The starting design is an antibody Fv that sits against a mostly helical patch of its target, the bacterial addiction module antitoxin RelB.

Target: MGQKKVIAFALRYHPEVVERDIPALDPAIRKRIRRALELRLVTHPEKYGKPLRQSLSGLRKLRVGDWRVIYLIRGTEVWILRIGHRREVYQEASRPIPEES

Starting design: VH: QVQLVQSGAEVKKPGASVKVSCKGSGYTFTRYFIHWVRQAPGQRLEWIGEIYALSGVAYYNQKFKGRVTLTVDISASTAYMELSSLRSEDTAVYYCARSEAWLGFIDGLDVWGQGTLVTVSS VL: DVVMTQSPLSLPVTPGEPASISCRSSQSLLDSDGDNFLNWYLQKPGQSPQLLIYGASNRASGVPDRFSGSGSGTDFTLKISRVEAEDVGVYYCMQYLQRPLTFGQGTKVEIK

Computed backbone of the complex, before any changes:
């Protein structure tokens, strides 16, 4: 990016993504999704993902082949809320961002 | 320095169980899977399964379905493999090895334990 | 399961000469990003396996440059440009595209 400062977004992961979604993926798929997050969402999360509608309003999706990453942009953070196959990823209850208060 | 250190050799009778430990040090244990791989005398390496250290979720080779249990103790940075209903053909060296679950540059099983000989004889 | 097949299974070599080991997979190990999910390991006598090559062609840290990996898809080759006495042992290819992880039969390299 030359001399121009670029805001890098911090990736944050919902506990269920870390504990359930990532380890369920085959190794090749994990690498492919990780690369997509780093190349697209760390720098331009508003460019590469599409907003979701209706009950999922406020969330965005990133398409990686047959897989979907559901995320939310909050300030300079990108919260990864779900990773799943396109046929299954929208069917479970929402995962709110963990709060300490 | 990154290390995986396994428990010592075991001699077991058919029908018994064995539990092998694998202690990780020198790295963030919870960022890795611990895999278990065995090698019978003169045979190829055979993948048994893997466990994600952070969540304790395990994935098994179907060949070992019902006889293998993988567990972890995060506070001790130690993974365990228990193999039940032992048979003579289970005589092998059992290895643990790690793979980074998410954000690594080196793929696959990059660091291996020293191996644990399990001998099953009457 | 992805079946991994190595040839030869035994490879007697003369020190200073090149050696070549072949590995074939029953399905392509190449993903849509152009990565090959194939590693090479060396198990020296009395030791655990050690990583030589990852992603078909990348040398692991500390591996001498006389070792090189090539190939893509279903056909892979490990080459040793000039075999040294310390290179004896059993060489394995492994696929990690998908579970279960699977290994080739091994190629025993020994000095004749």
């Amino acid at each position: 990016m030359g001399q121009k400062k670029v805001i890098a977004f911090a990736l944050r992961y919902h506990p269920e993504v870390v504990e359930r979604d990532i380890p369920a993926l085959d190794p090749a798929i994990r690498k492919r999704i990780r690369r997509a997050l780093e190349l697209r969402l760390v720098t331009h999360p508003e460019k590469y993902g599409k907003p979701l509608r209706q009950s999922l309003s406020g969330l965005r999706k990133l398409r990686v082949g047959d897989w979907r990453v559901i995320y939310l942009i909050r300030g300079t953070e990108v919260w990864i809320l779900r990773i799943g196959h396109r046929r299954e990823v929208y069917q479970e209850a929402s995962r709110p961002i963990p709060e300490e208060s | 320095q990154v290390q995986l250190v396994q428990s010592g050799a075991e001699v077991k009778k058919p029908g018994a169980s064995v539990k092998v430990s694998c202690k990780g040090s020198g790295y963030t244990f919870t960022r890795y899977f611990i895999h278990w791989v065995r090698q019978a005398p003169g045979q190829r390496l055979e993948w048994i399964g893997e466990i994600y250290a952070l969540s304790g979720v395990a994935y098994y080779n179907q060949k070992f379905k019902g006889r293998v249990t993988l567990t972890v103790d995060i506070s001790a940075s130690t993974a365990y493999m228990e193999l039940s209903s032992l048979r003579s053909e289970d005589t092998a060296v059992y290895y643990c090895a790690r793979s980074e679950a998410w954000l690594g540059f080196i793929d696959g099983l990059d660091v291996w334990g020293q191996g644990t000989l399990v001998t099953v004889s009457s | 399961d992805v079946v991994m097949t190595q040839s030869p299974l035994s490879l007697p070599v003369t020190p200073g000469e090149p050696a070549s080991i072949s590995c074939r997979s029953s399905q392509s190990l190449l993903d849509s990003d152009g990565d090959n999910f194939l590693n090479w390991y060396l198990q020296k006598p009395g030791q655990s396996p050690q990583l030589l090559i990852y992603g078909a062609s990348n040398r692991a840290s500390g591996v001498p440059d006389r070792f090189s990996g090539s190939g893509s898809g279903t056909d892979f080759t490990l080459k040793i440009s000039r075999v040294e006495a310390e290179d004896v042992g059993v060489y394995y290819c492994m696929q990690y595209l998908q579970r279960p992880l699977t290994f080739g039969q091994g190629t025993k390299v020994e000095i004749k």

Binder residues are marked HC (heavy chain) or LC (light chain) and numbered sequentially along each chain. HC W102 lies among target Y13, I22, R30, I33, R34 and L37, while HC F33, Y52 and Y59 surround target P23. LC L97 and R99 hydrogen-bond along target P23 to A28, and binder aspartates pair with target K31 and R35.

All structures and binding outcomes here are computed predictions, and none has been measured. Each step edits the best design so far, and edits carry forward only where stated.

## Step 1: HC E100P

What happens when proline replaces HC E100, which only grazes target R30? Predicted binding is greatly reduced, and no reliable pose emerges. With so little contact to lose, the likely cause is proline constraining the CDR-H3 backbone.

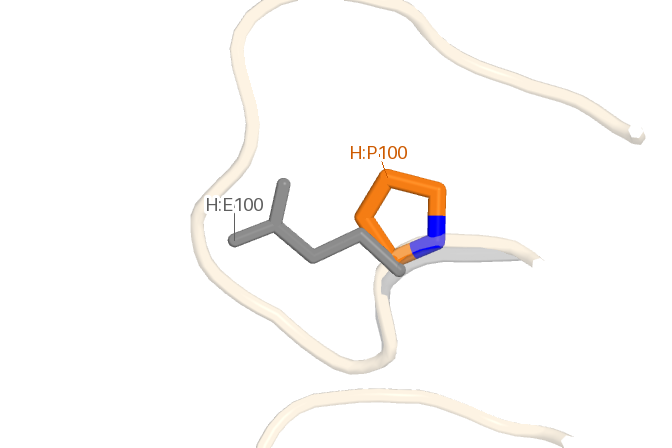
HC E100P is shown with the old side chain gray and the new orange; target residues, blue in other close-ups, are too distant to draw. These views use one predicted model apiece and draw its polar contacts as dashes; the discussion ignores those that don't recur across predictions.

## Step 2: LC R99D

LC R99 hydrogen-bonds to the backbone of target P23, A24 and L25, but lies near the positive target R30. What does reversing its charge do? The design falls far behind in the prediction and cannot be placed confidently. Those bonds probably matter more than the repulsion.

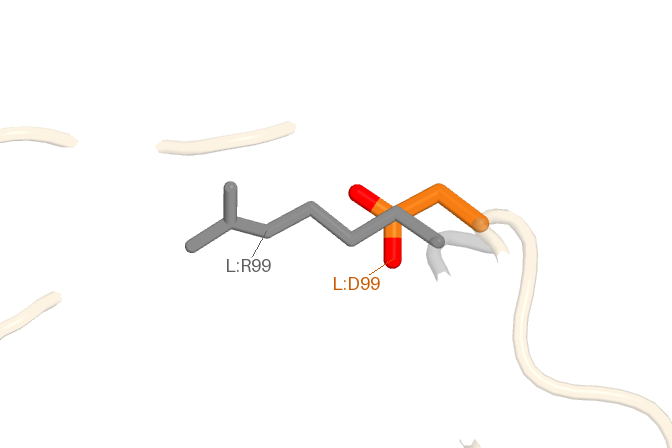
LC R99D is shown with the old binder overlaid on the new pose and no target residue in drawing range.

## Step 3: HC L103S

HC L103 rests on target R34. How does a small, polar serine fare? Predicted binding is improved, and the edit is kept. Serine only brushes target R30, K31 and R34, and neighboring contacts disappear, including the salt bridge from HC D107 to target K31. The contacts do not explain the gain.

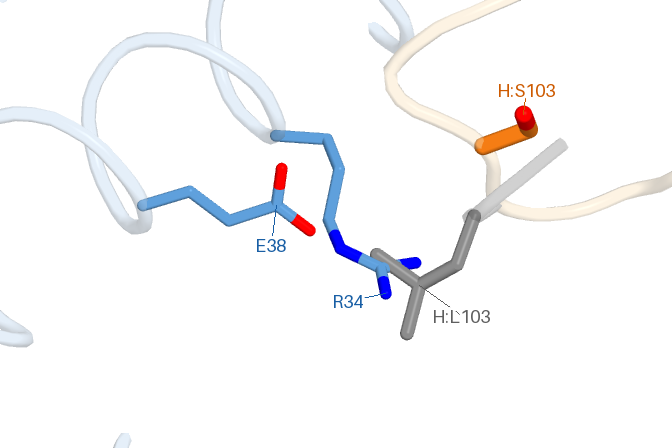
HC L103S is shown with target R34 and E38.

## Step 4: HC Y52E

What if HC Y52, lying against target P23, becomes glutamate? The design is far less likely to bind, by the model, and has no dependable pose. Aromatic rings stack well on proline, and a flexible, charged side chain probably cannot substitute.

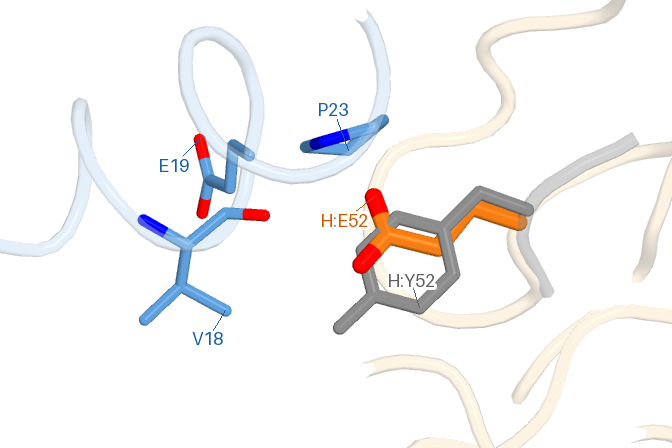
HC Y52E is shown with target V18, E19 and P23.

## Step 5: HC Y59W, LC L97I

HC Y59 touches and hydrogen-bonds to target P23 and A24, while LC L97 touches target A28 and bonds to it backbone to backbone. What do tryptophan and isoleucine do here? They are predicted to destabilize the complex greatly. Both still pack but lose those hydrogen bonds, which new salt bridges to target K31 apparently cannot offset.

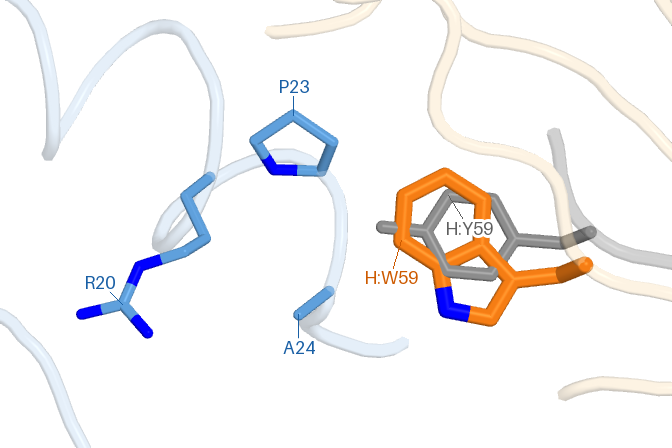
HC Y59W is shown with target R20, P23 and A24.

## Step 6: HC S55D, LC Y96W

HC S55 hydrogen-bonds to the backbone of target E19, and LC Y96 skims target P27 and A28. How do aspartate and tryptophan compare? Predicted binding is reduced. The aspartate meets target E19 without that bond, the tryptophan leans on target P27, and LC L97 loses hold of target A28. Like charges or added bulk could be responsible.

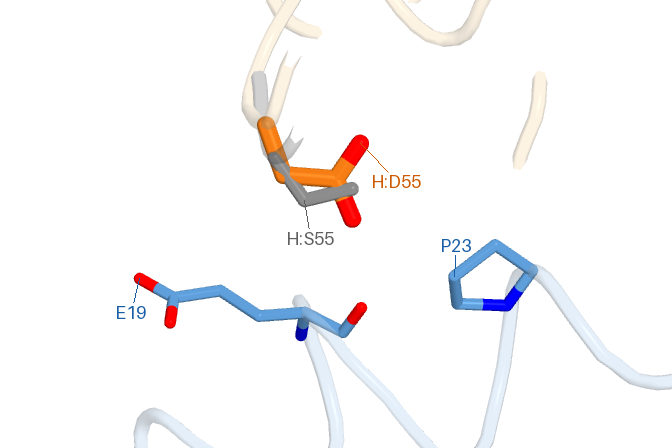
HC S55D is shown with target E19 and P23.

## Step 7: HC I106W, LC L97N

HC I106 has no lasting target contact, whereas LC L97 holds target A28. What follows from tryptophan and asparagine? The pair comes out far behind in the prediction. The tryptophan finds no steady partner, and the asparagine touches target A28 without the backbone bond. That loss may matter, though neither edit is tested alone.

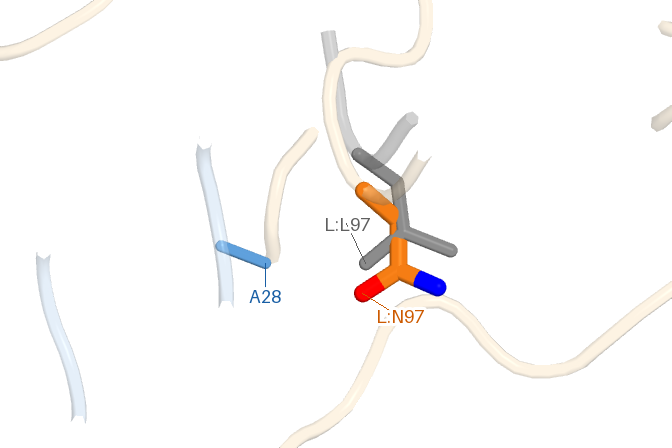
LC L97N is shown with target A28.

## Step 8: LC R99H

What does histidine do in place of LC R99, which bonds to the backbone of target P23 and A24? Predicted binding drops sharply, leaving the pose uncertain. Like aspartate, histidine probably lacks the reach and hydrogen-bond donors that arginine offers these carbonyls.

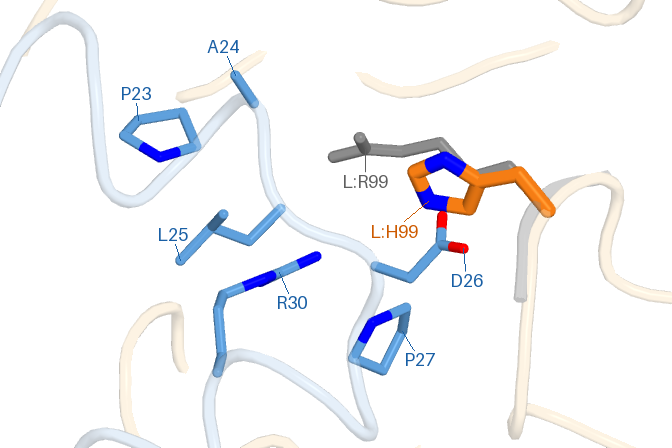
LC R99H is shown with target P23 through P27 and R30.

## Step 9: HC Y52P, LC D31E

HC Y52 covers target P23, and LC D31 has no steady target partner. How do proline and glutamate fare? By the model, binding becomes far less likely, with no trustworthy pose. Losing the ring would fit step 4, although the LC edit may contribute.

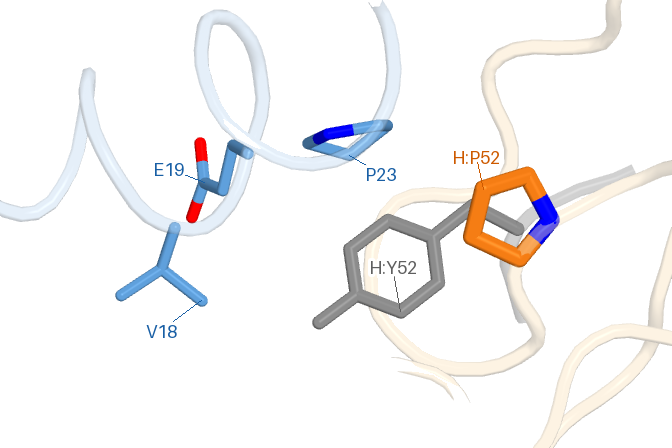
HC Y52P is shown with target V18, E19 and P23.

## Step 10: HC W102D, LC F37V

HC W102 nestles against target I22 and I33 and hydrogen-bonds to target Y13, while LC F37 contacts target A28 and K31. What if they become aspartate and valine? The edits are predicted to destabilize the complex severely, and its arrangement is uncertain. Removing both rings and putting charge into a largely nonpolar site are plausible causes.

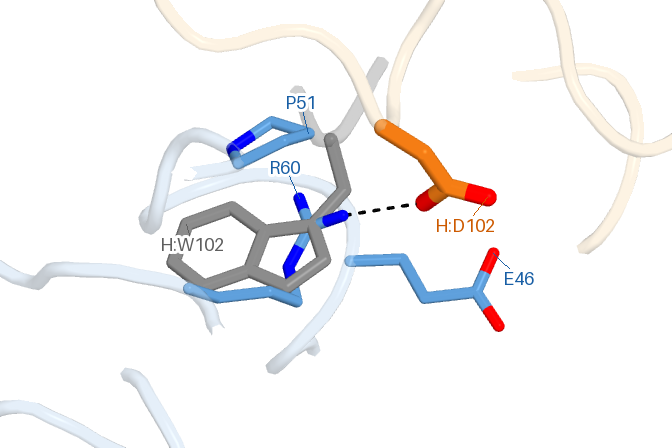
HC W102D is shown with target E46, P51 and R60, the old binder overlaid on the new pose.

## Step 11: HC V57T, HC W102F

HC V57 just reaches target E19, and HC W102 fills the site beside target Y13. What comes of threonine and phenylalanine? Predicted binding is greatly reduced, without a reliable pose. Phenylalanine is smaller than tryptophan and its ring cannot donate the hydrogen bond, a possible explanation, though threonine's share is unknown.

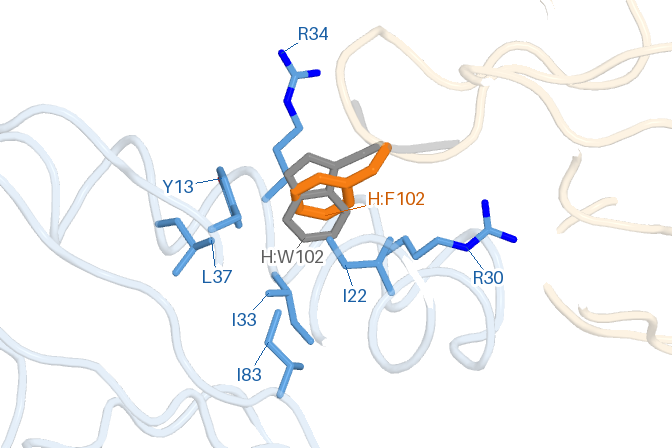
HC W102F is shown with target Y13, I22, R30, I33, R34, L37 and I83.

## Step 12: HC Y52R

How does arginine fare where HC Y52 meets target P23? It lands far behind in the prediction, with no clear placement. Since both charges do poorly here, the position probably needs its flat ring.

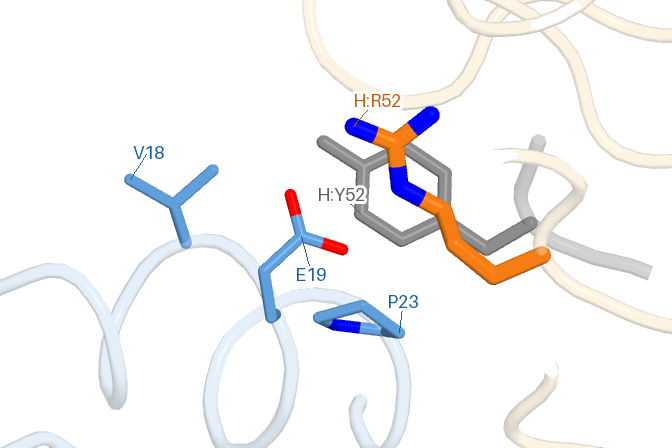
HC Y52R is shown with target V18, E19 and P23.

## Step 13: LC D31S, LC L97Y

LC D31 lacks steady target contact, and LC L97 holds target A28. What do serine and tyrosine bring? The design is more likely to bind, by the model, and both edits are kept. Serine stays free, while tyrosine preserves the packing and backbone bond at target A28. HC D107 regains its salt bridge to target K31, though HC Y59 loses its bond to target P23. Tyrosine may fit better, but the credit cannot be divided.

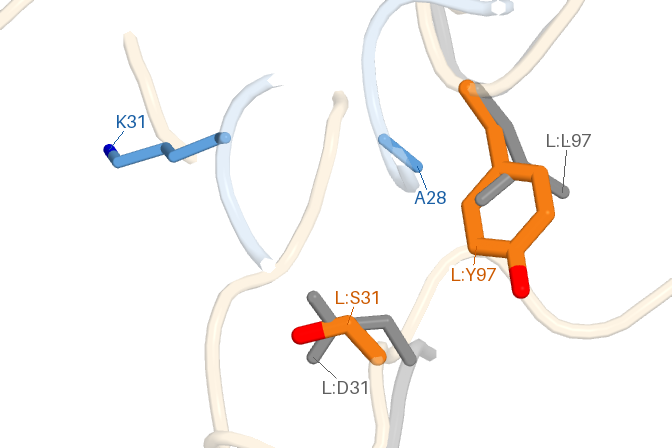
LC L97Y and LC D31S are shown with target A28 and K31.

## Step 14: LC D33S, LC Y97N

LC D33 forms a salt bridge with target R35, and LC Y97 holds target A28. What if they become serine and asparagine? Predicted binding falls steeply. Both make only glancing contact, so losing the salt bridge, the backbone bond or both is the likely cost.

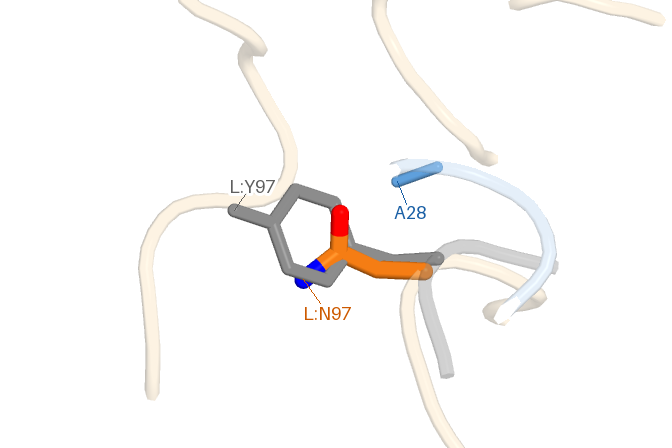
LC Y97N is shown with target A28.

## Step 15: HC W102Y

How does tyrosine compare with HC W102, which touches target Y13, I22, R30, I33 and R34? It comes out behind in the prediction. Only packing against target I22 remains, suggesting that a single ring cannot span the site.

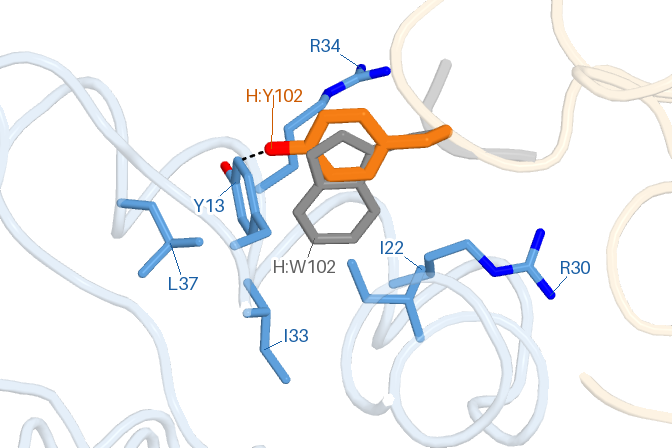
HC W102Y is shown with target Y13, I22, R30, I33, R34 and L37.

## Step 16: HC S103W, HC F105D

HC S103 grazes target R34, and HC F105 has no lasting target contact. What do tryptophan and aspartate do? They are predicted to stabilize the complex, and both are kept. The tryptophan settles on target Y13 and V18, the aspartate brushes target R34, and HC I106 now rests on target R30 and K31. The extra packing may outweigh losing HC D107's salt bridge, though neither edit is isolated.

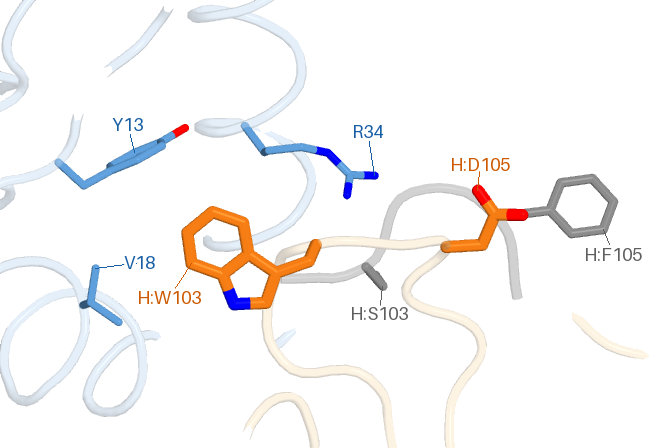
HC S103W and HC F105D are shown with target Y13, V18 and R34, the old binder overlaid on the new pose.

## The resulting design

The best design overall comes from step 16 and differs from the start by HC L103W, HC F105D, LC D31S and LC L97Y. Its predicted binding is greatly improved over the start, with a confidently modelled interface.

Final design: VH: QVQLVQSGAEVKKPGASVKVSCKGSGYTFTRYFIHWVRQAPGQRLEWIGEIYALSGVAYYNQKFKGRVTLTVDISASTAYMELSSLRSEDTAVYYCARSEAWWGDIDGLDVWGQGTLVTVSS VL: DVVMTQSPLSLPVTPGEPASISCRSSQSLLSSDGDNFLNWYLQKPGQSPQLLIYGASNRASGVPDRFSGSGSGTDFTLKISRVEAEDVGVYYCMQYYQRPLTFGQGTKVEIK

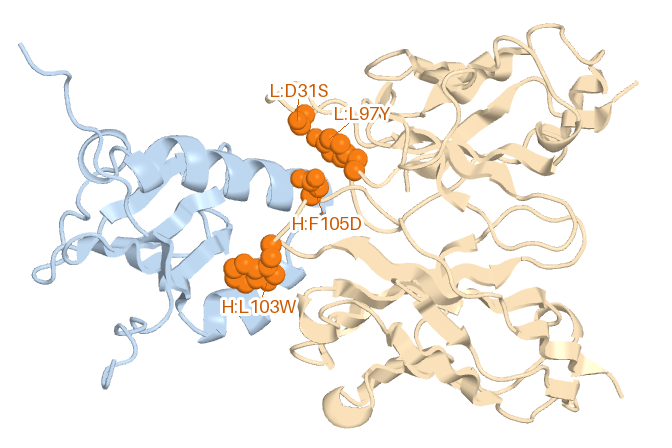
The final complex shows the target in pale blue and the binder in pale orange, with side chains that differ from the start as orange spheres.

## What this target wants

The predictions favor tryptophan at HC 102, spanning the site beside target Y13, and tyrosines at HC 52 and 59 against target P23. They favor arginine at LC 99 to reach the target's backbone, and tyrosine or leucine at LC 97 with the backbone bond to target A28 intact. The best model also retains LC D33 and D35 opposite target R35, and a second tryptophan at HC 103, introduced with HC D105, extends the packing to target V18.

The predictions argue against proline at HC 100, charge at HC 52, and smaller side chains at HC 102 or LC 99. Less certainly, because these came in pairs, they disfavor isoleucine or asparagine at LC 97 and an acid at HC 55 beside target E19.